# Editing a minibinder against a viral tail protein

A methionine sits in one of this target's strands, its sulfur-bearing side chain forming part of a hydrophobic surface. The target is a tail protein from a viral metagenome, and the site also offers several isoleucines, a few glutamates and a strand edge available for backbone pairing.

Target sequence: MRNQIALELNTLGGDPTIYVPVNHPCRLVEVTTAIITAVTTNTTTLTFSDGTTTIGTVEIAVGAVGTIDNFVWAANVELNKTTPLKIVSSGTPGAGAVIMMLEFSEGHVA

The starting minibinder, 70 residues long: MHFAKSEESYRKRKEVFRRFVEKLQERPLTQKEIKEAMIKLAEEVGLEARPTYLGPSPRIGMLFEFEDKN

Predicted starting complex, target first:
């Protein structure tokens, strides 16, 4: 069974590191993005990891509010209470913000 | 984070996001409107949305977790 949370990133123009707490073993399997503030100038890349191993990347391209994209990955990386989801943004968009639906599958019993 | 307890709960969470995107495609929303819309849309399908700031500034972001209502 999958779980879903929504994550809003209010600015894509910085290089914020975001940690999403995880209270059960899980794996991030899919991300759907919707632009909430128009992205101008450059693409922003969001790198999802456990802090060490990359899970996958999301590309937020130049686009208008309401633009949707979807990213699906192999669920090879286990997250848990001591290894939260790490998200690092990179790129230099002139403006932009996104909301994301993050989908997780249950992890292995540790 | 709380995993959905049923297939119906999973579909409700997908429905919240789908409806949110419809509002977004009508017009841009302010940060206040985004938070209010997520809470209202979750309520409409029988979920509670719990917003949490991910950092010391609203500039960084907001996390929405969903729970089934009893």
């Amino acid at each position: 069974m999958r779980n879903q949370i929504a994550l809003e990133l209010n600015t894509l123009g910085g290089d914020p590191t975001i940690y999403v707490p995880v209270n059960h073993p899980c794996r991030l399997v899919e991300v759907t993005t919707a632009i909430i503030t128009a992205v101008t100038t450059n693409t922003t890349t969001l790198t999802f990891s456990d802090g060490t191993t990359t899970i996958g990347t999301v590309e937020i391209a130049v686009g208008a509010v309401g633009t949707i994209d979807n990213f699906v990955w192999a669920a090879n990386v286990e997250l848990n209470k001591t290894t939260p989801l790490k998200i690092v943004s990179s790129g230099t968009p002139g403006a932009g913000a996104v909301i994301m639906m993050l989908e997780f599958s249950e992890g292995h019993v540790a | 984070m709380h995993f959905a307890k049923s297939e119906e709960s999973y579909r409700k969470r997908k429905e919240v996001f789908r409806r949110f995107v419809e509002k977004l495609q009508e017009r841009p929303l302010t940060q206040k409107e985004i938070k209010e819309a997520m809470i209202k849309l979750a309520e409409e399908v029988g979920l509670e949305a719990r917003p949490t700031y991910l950092g010391p500034s609203p500039r960084i972001g907001m996390l929405f977790e969903f729970e089934d209502k009893n």

The binder lays its first helix across the target's strands and pairs its second strand with the backbone of target Ala6 and Glu8. All structures and effects here come from comparing computed predictions, and none is measured. Every edit is to the binder, and each variant is made from the best design so far.

## Phe3Leu + Ile60Ala

The first variant is Phe3Leu + Ile60Ala, and the predicted verdict is neutral. In the binder's N-terminal loop, Phe3 rests against target Asn3, Cys26 and Phe104 through Glu106, whereas leucine settles against target His24. In a later loop, alanine loses Ile60's backbone hydrogen bond to target Asn10 and only grazes target Ile18. The contacts don't explain why these losses cost so little. The starting design stays.

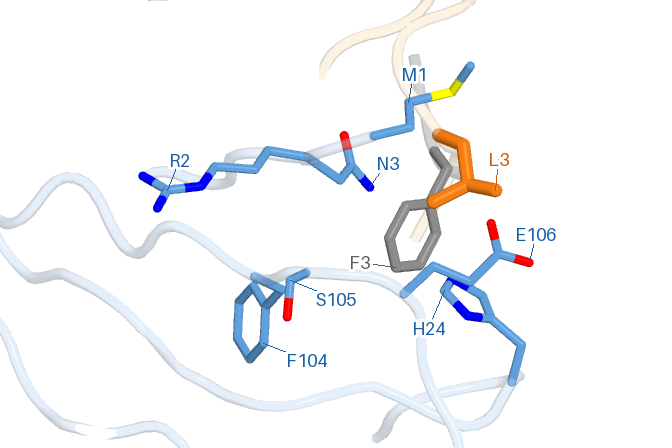
Phe3Leu near target Asn3, His24 and Phe104, with the old side chain gray, the new one orange and target residues blue. Dashes in these pictures mark polar contacts in a single prediction; the discussion ignores those that don't recur across predictions.

## Arg13Gln + Phe20Leu

The binder carrying Arg13Gln + Phe20Leu is predicted to outperform the starting design. Both positions are in the first helix. Gln13 keeps arginine's contacts with target Asn3 and Gln4 and adds a hydrogen bond to the latter's backbone, while Leu20 meets target Ile99 as phenylalanine did. A shorter, neutral amide may fit this polar strand better, though neither edit is tested alone. Both carry forward.

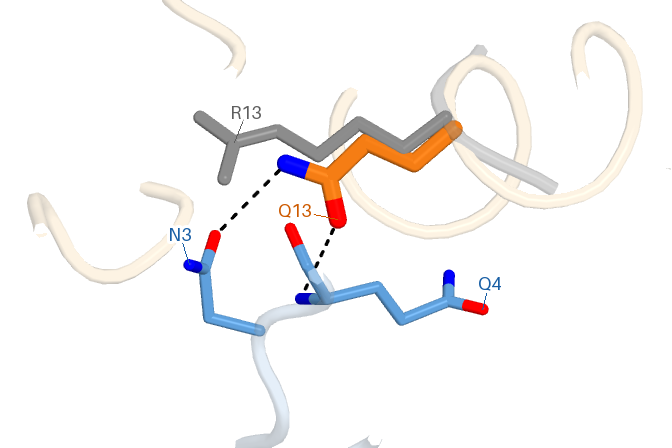
Arg13Gln beside target Asn3 and Gln4.

## Phe3Ser + Lys14His

With Phe3Ser + Lys14His, the binder is expected to hold the target less firmly than the best design so far. Small, polar serine keeps none of Phe3's broad packing. In the first helix, histidine loses Lys14's salt bridge to target Glu103 and only brushes target Gln4 and Thr32. Either loss could matter, and both edits are dropped.

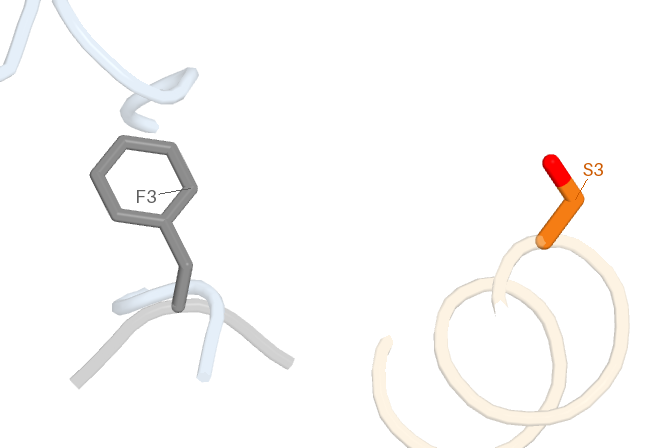
Phe3Ser, with the old binder laid onto the new pose.

## Leu24Ile + Leu63Ile

For Leu24Ile + Leu63Ile, the computed effect on binding is neutral. In the first helix, position 24 keeps target Ile36 but loses target Val65. In the second strand, position 63 keeps target Val20 but loses target Ile5 and Leu7. Side chains of the same size and hydrophobicity apparently suffice despite branching differently. Neither edit is kept.

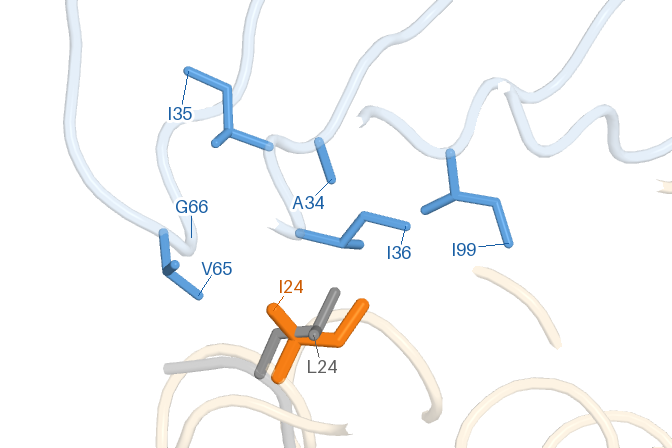
Leu24Ile near target Ile36, Val65 and Gly66.

## Met1Ala + Phe17Glu

A binder carrying Met1Ala + Phe17Glu falls far below the best design so far in predicted binding. Phe17, in the first helix, covers target Thr32, Ile99, Met100 and Met101. Glutamate retains only the last of these and hydrogen-bonds to target Gln4, and a charge on such a greasy patch is probably costly. Alanine also gives up Met1's contacts, including target Ile5, Val22 and Phe104, so the blame may be shared. Both edits are discarded.

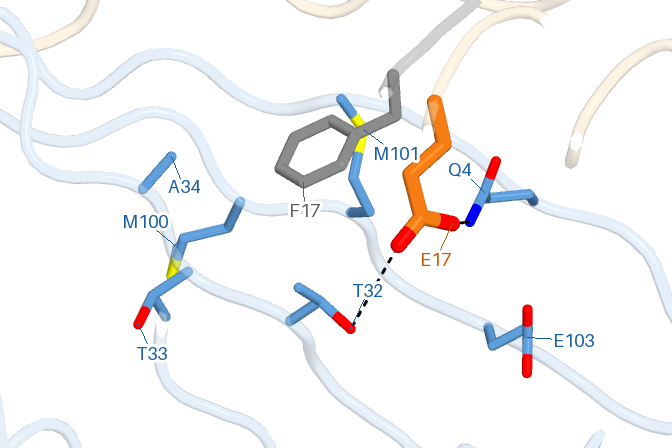
Phe17Glu among target Gln4, Thr32, Met100 and Met101.

## Ser6Glu + Phe64Leu

With Ser6Glu + Phe64Leu, the modelled grip is far weaker. Glu6, in the binder's N-terminal loop, brings a negative charge close to target Glu106. In the second strand, Leu64 keeps the backbone hydrogen bond to target Ala6 but loses the ring's packing against it. The whole binder shifts, perhaps through repulsion, lost packing or both, and the pair is rejected.

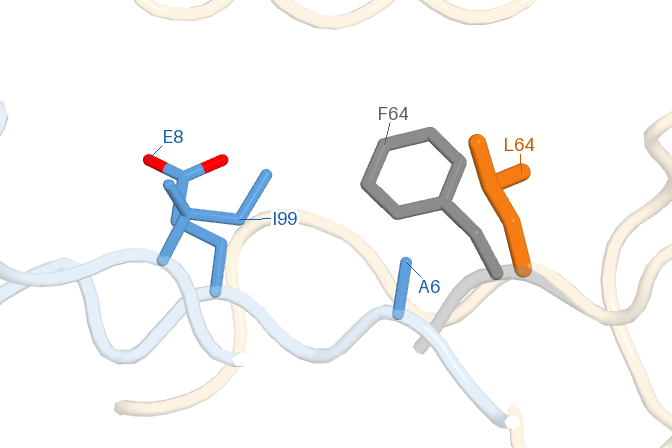
Phe64Leu near target Ala6, Glu8 and Ile99.

## Ala4Ser + Glu65Phe

Ala4Ser + Glu65Phe comes out neutral for predicted binding. Serine loses the loop's backbone hydrogen bond from position 4 to target Asn3. In the second strand, phenylalanine leans on target Ile5 and Pro21, where glutamate made little contact. The changes may cancel or may both be minor, and neither is adopted.

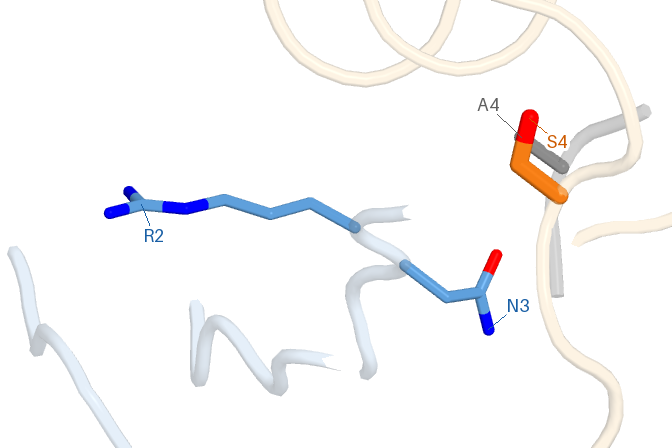
Ala4Ser beside target Arg2 and Asn3.

## Leu20Val + Ile60Pro

The variant carrying Leu20Val + Ile60Pro is predicted to match the best design so far. The shorter valine no longer reaches target Ile99. Proline preserves the backbone hydrogen bond to target Asn10 and adds packing with target Pro16 and Ile18, which may compensate. The design stays as it is.

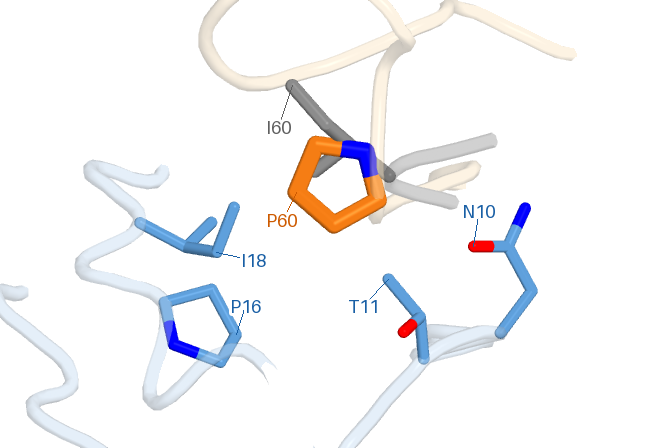
Ile60Pro near target Asn10, Pro16 and Ile18.

## Tyr10Leu + Gln31Glu

With Tyr10Leu + Gln31Glu, the binder is expected to hold on about as firmly. In the first helix, leucine gives up Tyr10's hydrogen bonds to target Gln4 and Glu103 but lies against target Asn3 and Gln4. In the second helix, Glu31 gains a hydrogen bond to target Asn10, possibly offsetting its closeness to the like-charged target Glu8. Neither edit carries forward.

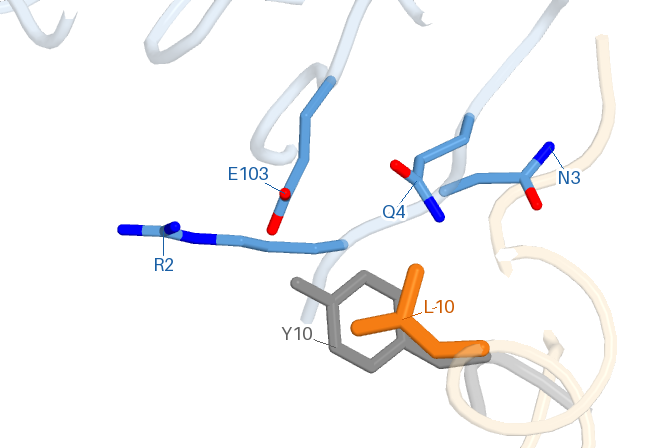
Tyr10Leu near target Arg2, Asn3, Gln4 and Glu103.

## His2Asn + Lys14Met

The predicted verdict on His2Asn + Lys14Met is neutral. Loop position 2 bonds to target Asn3 through its backbone with either side chain. Methionine keeps Lys14's packing against target Gln4 without the salt bridge to target Glu103. That bridge therefore looks dispensable, which casts some suspicion on Phe3Ser in the earlier Phe3Ser + Lys14His pair. His2 and Lys14 stay.

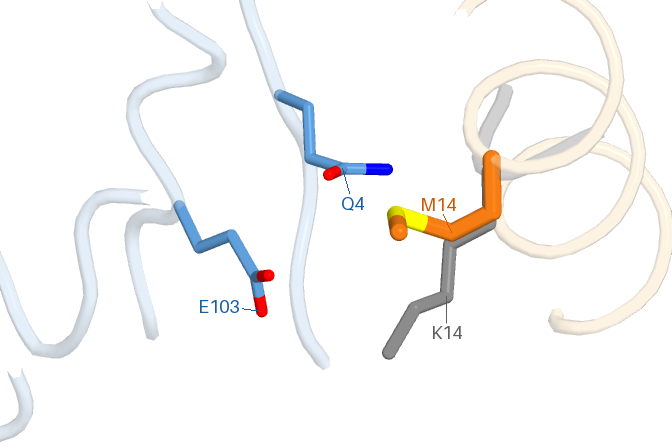
Lys14Met beside target Gln4 and Glu103.

## Lys5Leu + Phe17Lys

Carrying Lys5Leu + Phe17Lys, the binder underperforms the best design so far in the prediction. Loop position 5 hardly meets the target before or after, so position 17 is the likelier cause. Lysine there hydrogen-bonds to target Thr32 and still touches target Met101, but loses target Ile99 and Met100. A charge of either sign seems a poor substitute for the ring. The pair is dropped.

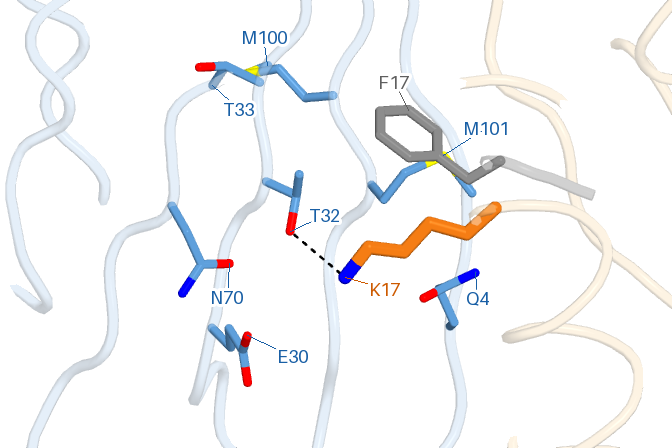
Phe17Lys among target Gln4, Thr32 and Met101.

## Ala4Ser + Phe17Tyr

With Ala4Ser + Phe17Tyr, the computed hold is about the same. Serine rests against target Asn3 in place of a backbone hydrogen bond. Tyrosine keeps all of Phe17's packing and adds hydrogen bonds to the backbone of target Thr32, Ala34 and Ile99. This suggests that the ring is what matters, with the new bonds perhaps only repaying the cost of taking a hydroxyl out of water. Neither edit is kept.

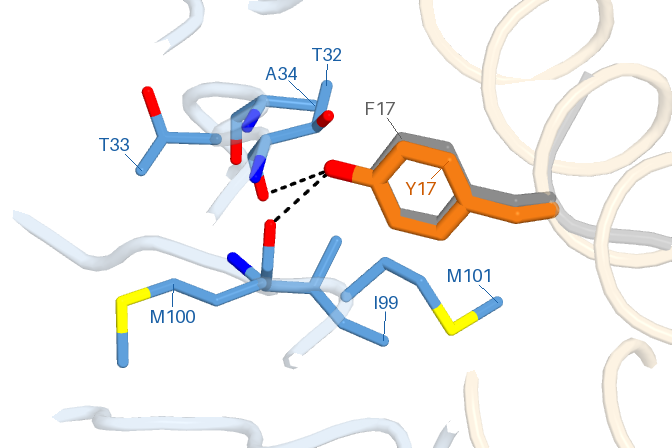
Phe17Tyr among target Thr32, Ala34, Ile99 and Met101.

## Gln13Glu + Ile60Glu

Gln13Glu + Ile60Glu registers as neutral in modelled binding. Glu13 loses the hydrogen bonds to target Asn3 and the target Gln4 backbone, yet still packs against that glutamine and forms another bond to it. Glu60 keeps the backbone link to target Asn10. Both positions seem to tolerate an acid, but the best design so far is unchanged.

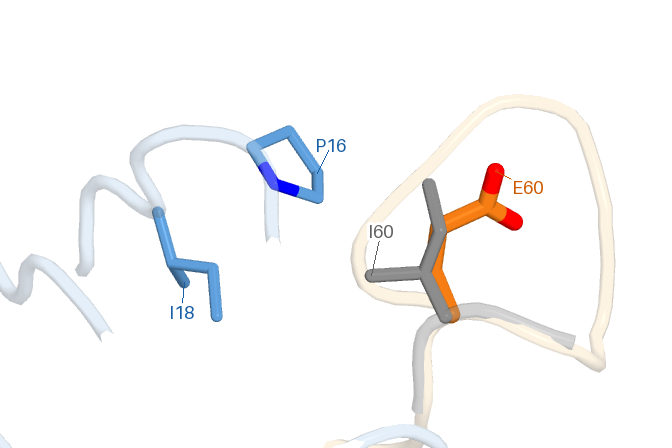
Ile60Glu near target Pro16 and Ile18.

## Gln31Arg + Ile60Ser

The binder carrying Gln31Arg + Ile60Ser is predicted to beat the best design so far. Gln31 only skims target Glu8 and Asn10, whereas the longer, positive arginine forms a salt bridge with the first and packs against the second. Ser60 loses the backbone bond to target Asn10 and makes no lasting contact. The salt bridge is the plausible source of the gain, although no variant isolates it. Both edits carry forward.

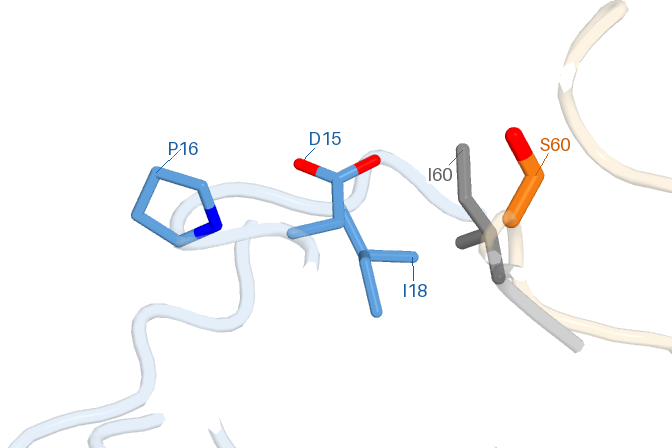
Ile60Ser near target Asp15, Pro16 and Ile18.

## Leu24Ala + Glu65Leu

With Leu24Ala + Glu65Leu, the binder is expected to hold less firmly. Alanine still touches target Ile36 but falls short of target Val65, while Leu65 on the binder gains packing with target Ile5. Isoleucine at position 24 also lost target Val65 without an evident penalty, so reduced hydrophobic bulk is a better guess than that one contact. Both edits are set aside.

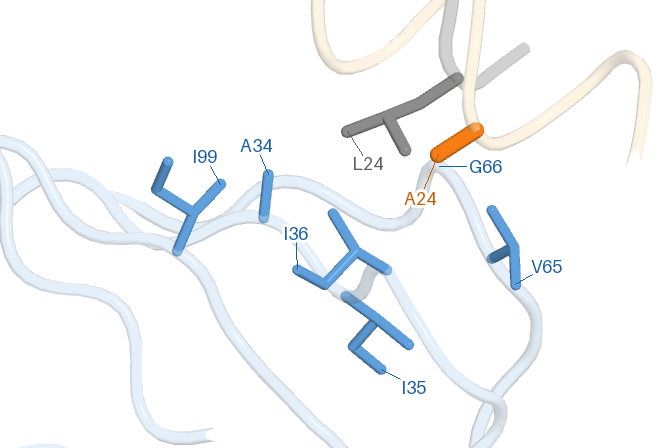
Leu24Ala near target Ile36 and Val65.

## His2Arg + Val21Leu

The verdict on His2Arg + Val21Leu is a predicted weakening of binding. Arg2 on the binder makes a backbone hydrogen bond to target Asn3, which histidine by now scarcely reaches. In the first helix, Leu21 meets target Ile68 just as valine does. These contacts don't explain the decline, though binder Tyr10 and Gln13 also rearrange around target Gln4. Neither edit is retained.

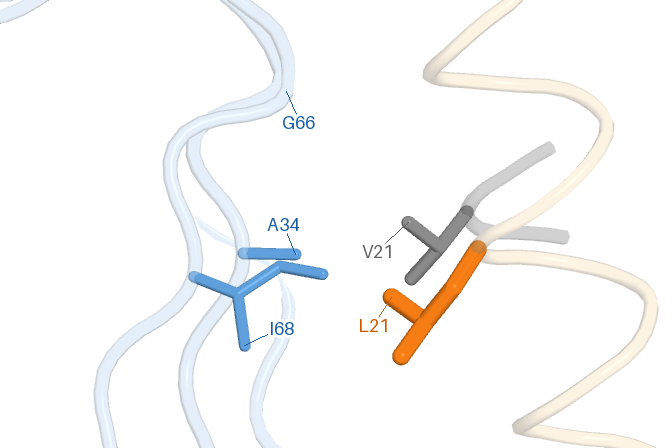
Val21Leu near target Ala34, Gly66 and Ile68.

## Gln25Arg + Arg59Asn

A binder carrying Gln25Arg + Arg59Asn surpasses the best design so far in computed binding. In the first helix, Arg25 keeps the hydrogen bond to the backbone of target Gly66 but loses the packing there. In the loop, Arg59 hardly reaches target Thr11, while asparagine hydrogen-bonds to it and nestles against both it and target Gly14. The compact amide may suit this target loop better, though the credit can't be divided. Both edits carry forward.

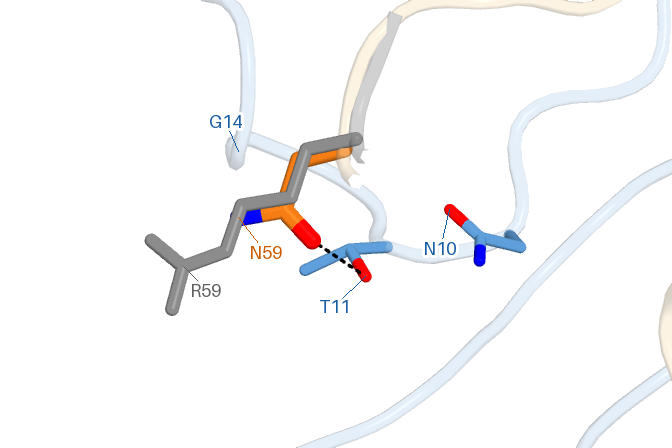
Arg59Asn beside target Asn10, Thr11 and Gly14.

## Met1Phe + Phe64Tyr

With Met1Phe + Phe64Tyr, the binder is predicted to hold the target far less firmly. Phe1 keeps methionine's contact with target Phe104 and adds target Ile5 and His24. Tyr64 retains both the backbone bond and the packing with target Ala6. Some packing is lost elsewhere, including binder Met38 against target Ile99, but the contacts offer no clear reason for so large a drop. The pair is rejected.

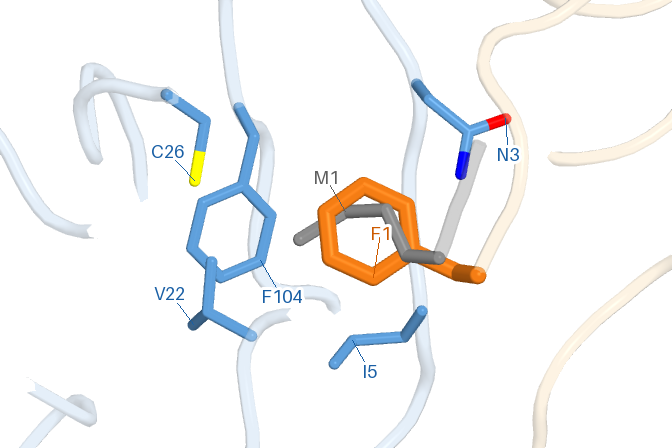
Met1Phe near target Ile5, Val22 and Phe104.

## The resulting design

The best design overall carries Arg13Gln + Phe20Leu + Gln25Arg + Gln31Arg + Arg59Asn + Ile60Ser. It is predicted to bind far better than the start, with a confidently modelled interface.

Its sequence: MHFAKSEESYRKQKEVFRRLVEKLRERPLTRKEIKEAMIKLAEEVGLEARPTYLGPSPNSGMLFEFEDKN

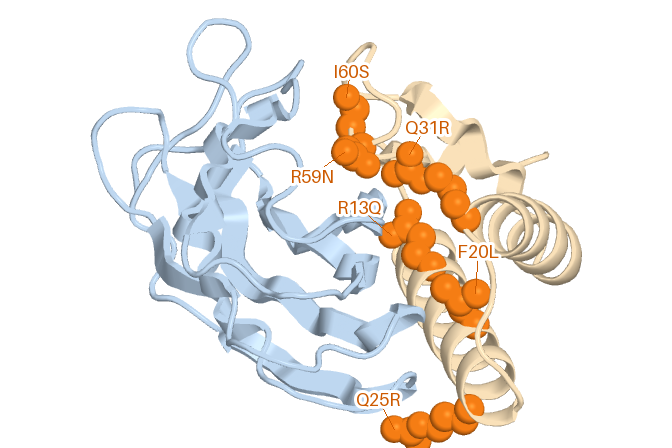
The whole final complex, with the target pale blue, the binder pale orange and side chains that differ from the start as orange spheres.

## What this target wants from a binder

The predictions favor a helix with a hydrophobic face. That means phenylalanine or tyrosine at binder position 17 over target Met101, leucine or isoleucine at 24 against target Ile36, and probably valine at 21 against target Ile68. Alongside it, binder Met62 and Phe64 pair their backbones with target Glu8 and Ala6, and a large hydrophobic residue suits position 3.

Around that core, they favor glutamine at 13 for target Asn3 and Gln4, arginine at 31 for target Glu8, and asparagine at 59 for target Thr11. Each arrives with a partner edit, so these preferences are inferences. Binder position 60 accepts a wide range of side chains.

The predictions argue against a charge at binder position 17 and very small residues at 3 or 24. Binder Met1 and Phe64 are best left alone, since every variant changing either fares far worse, although none changes one in isolation. An acid next to target Glu106 deserves the same caution.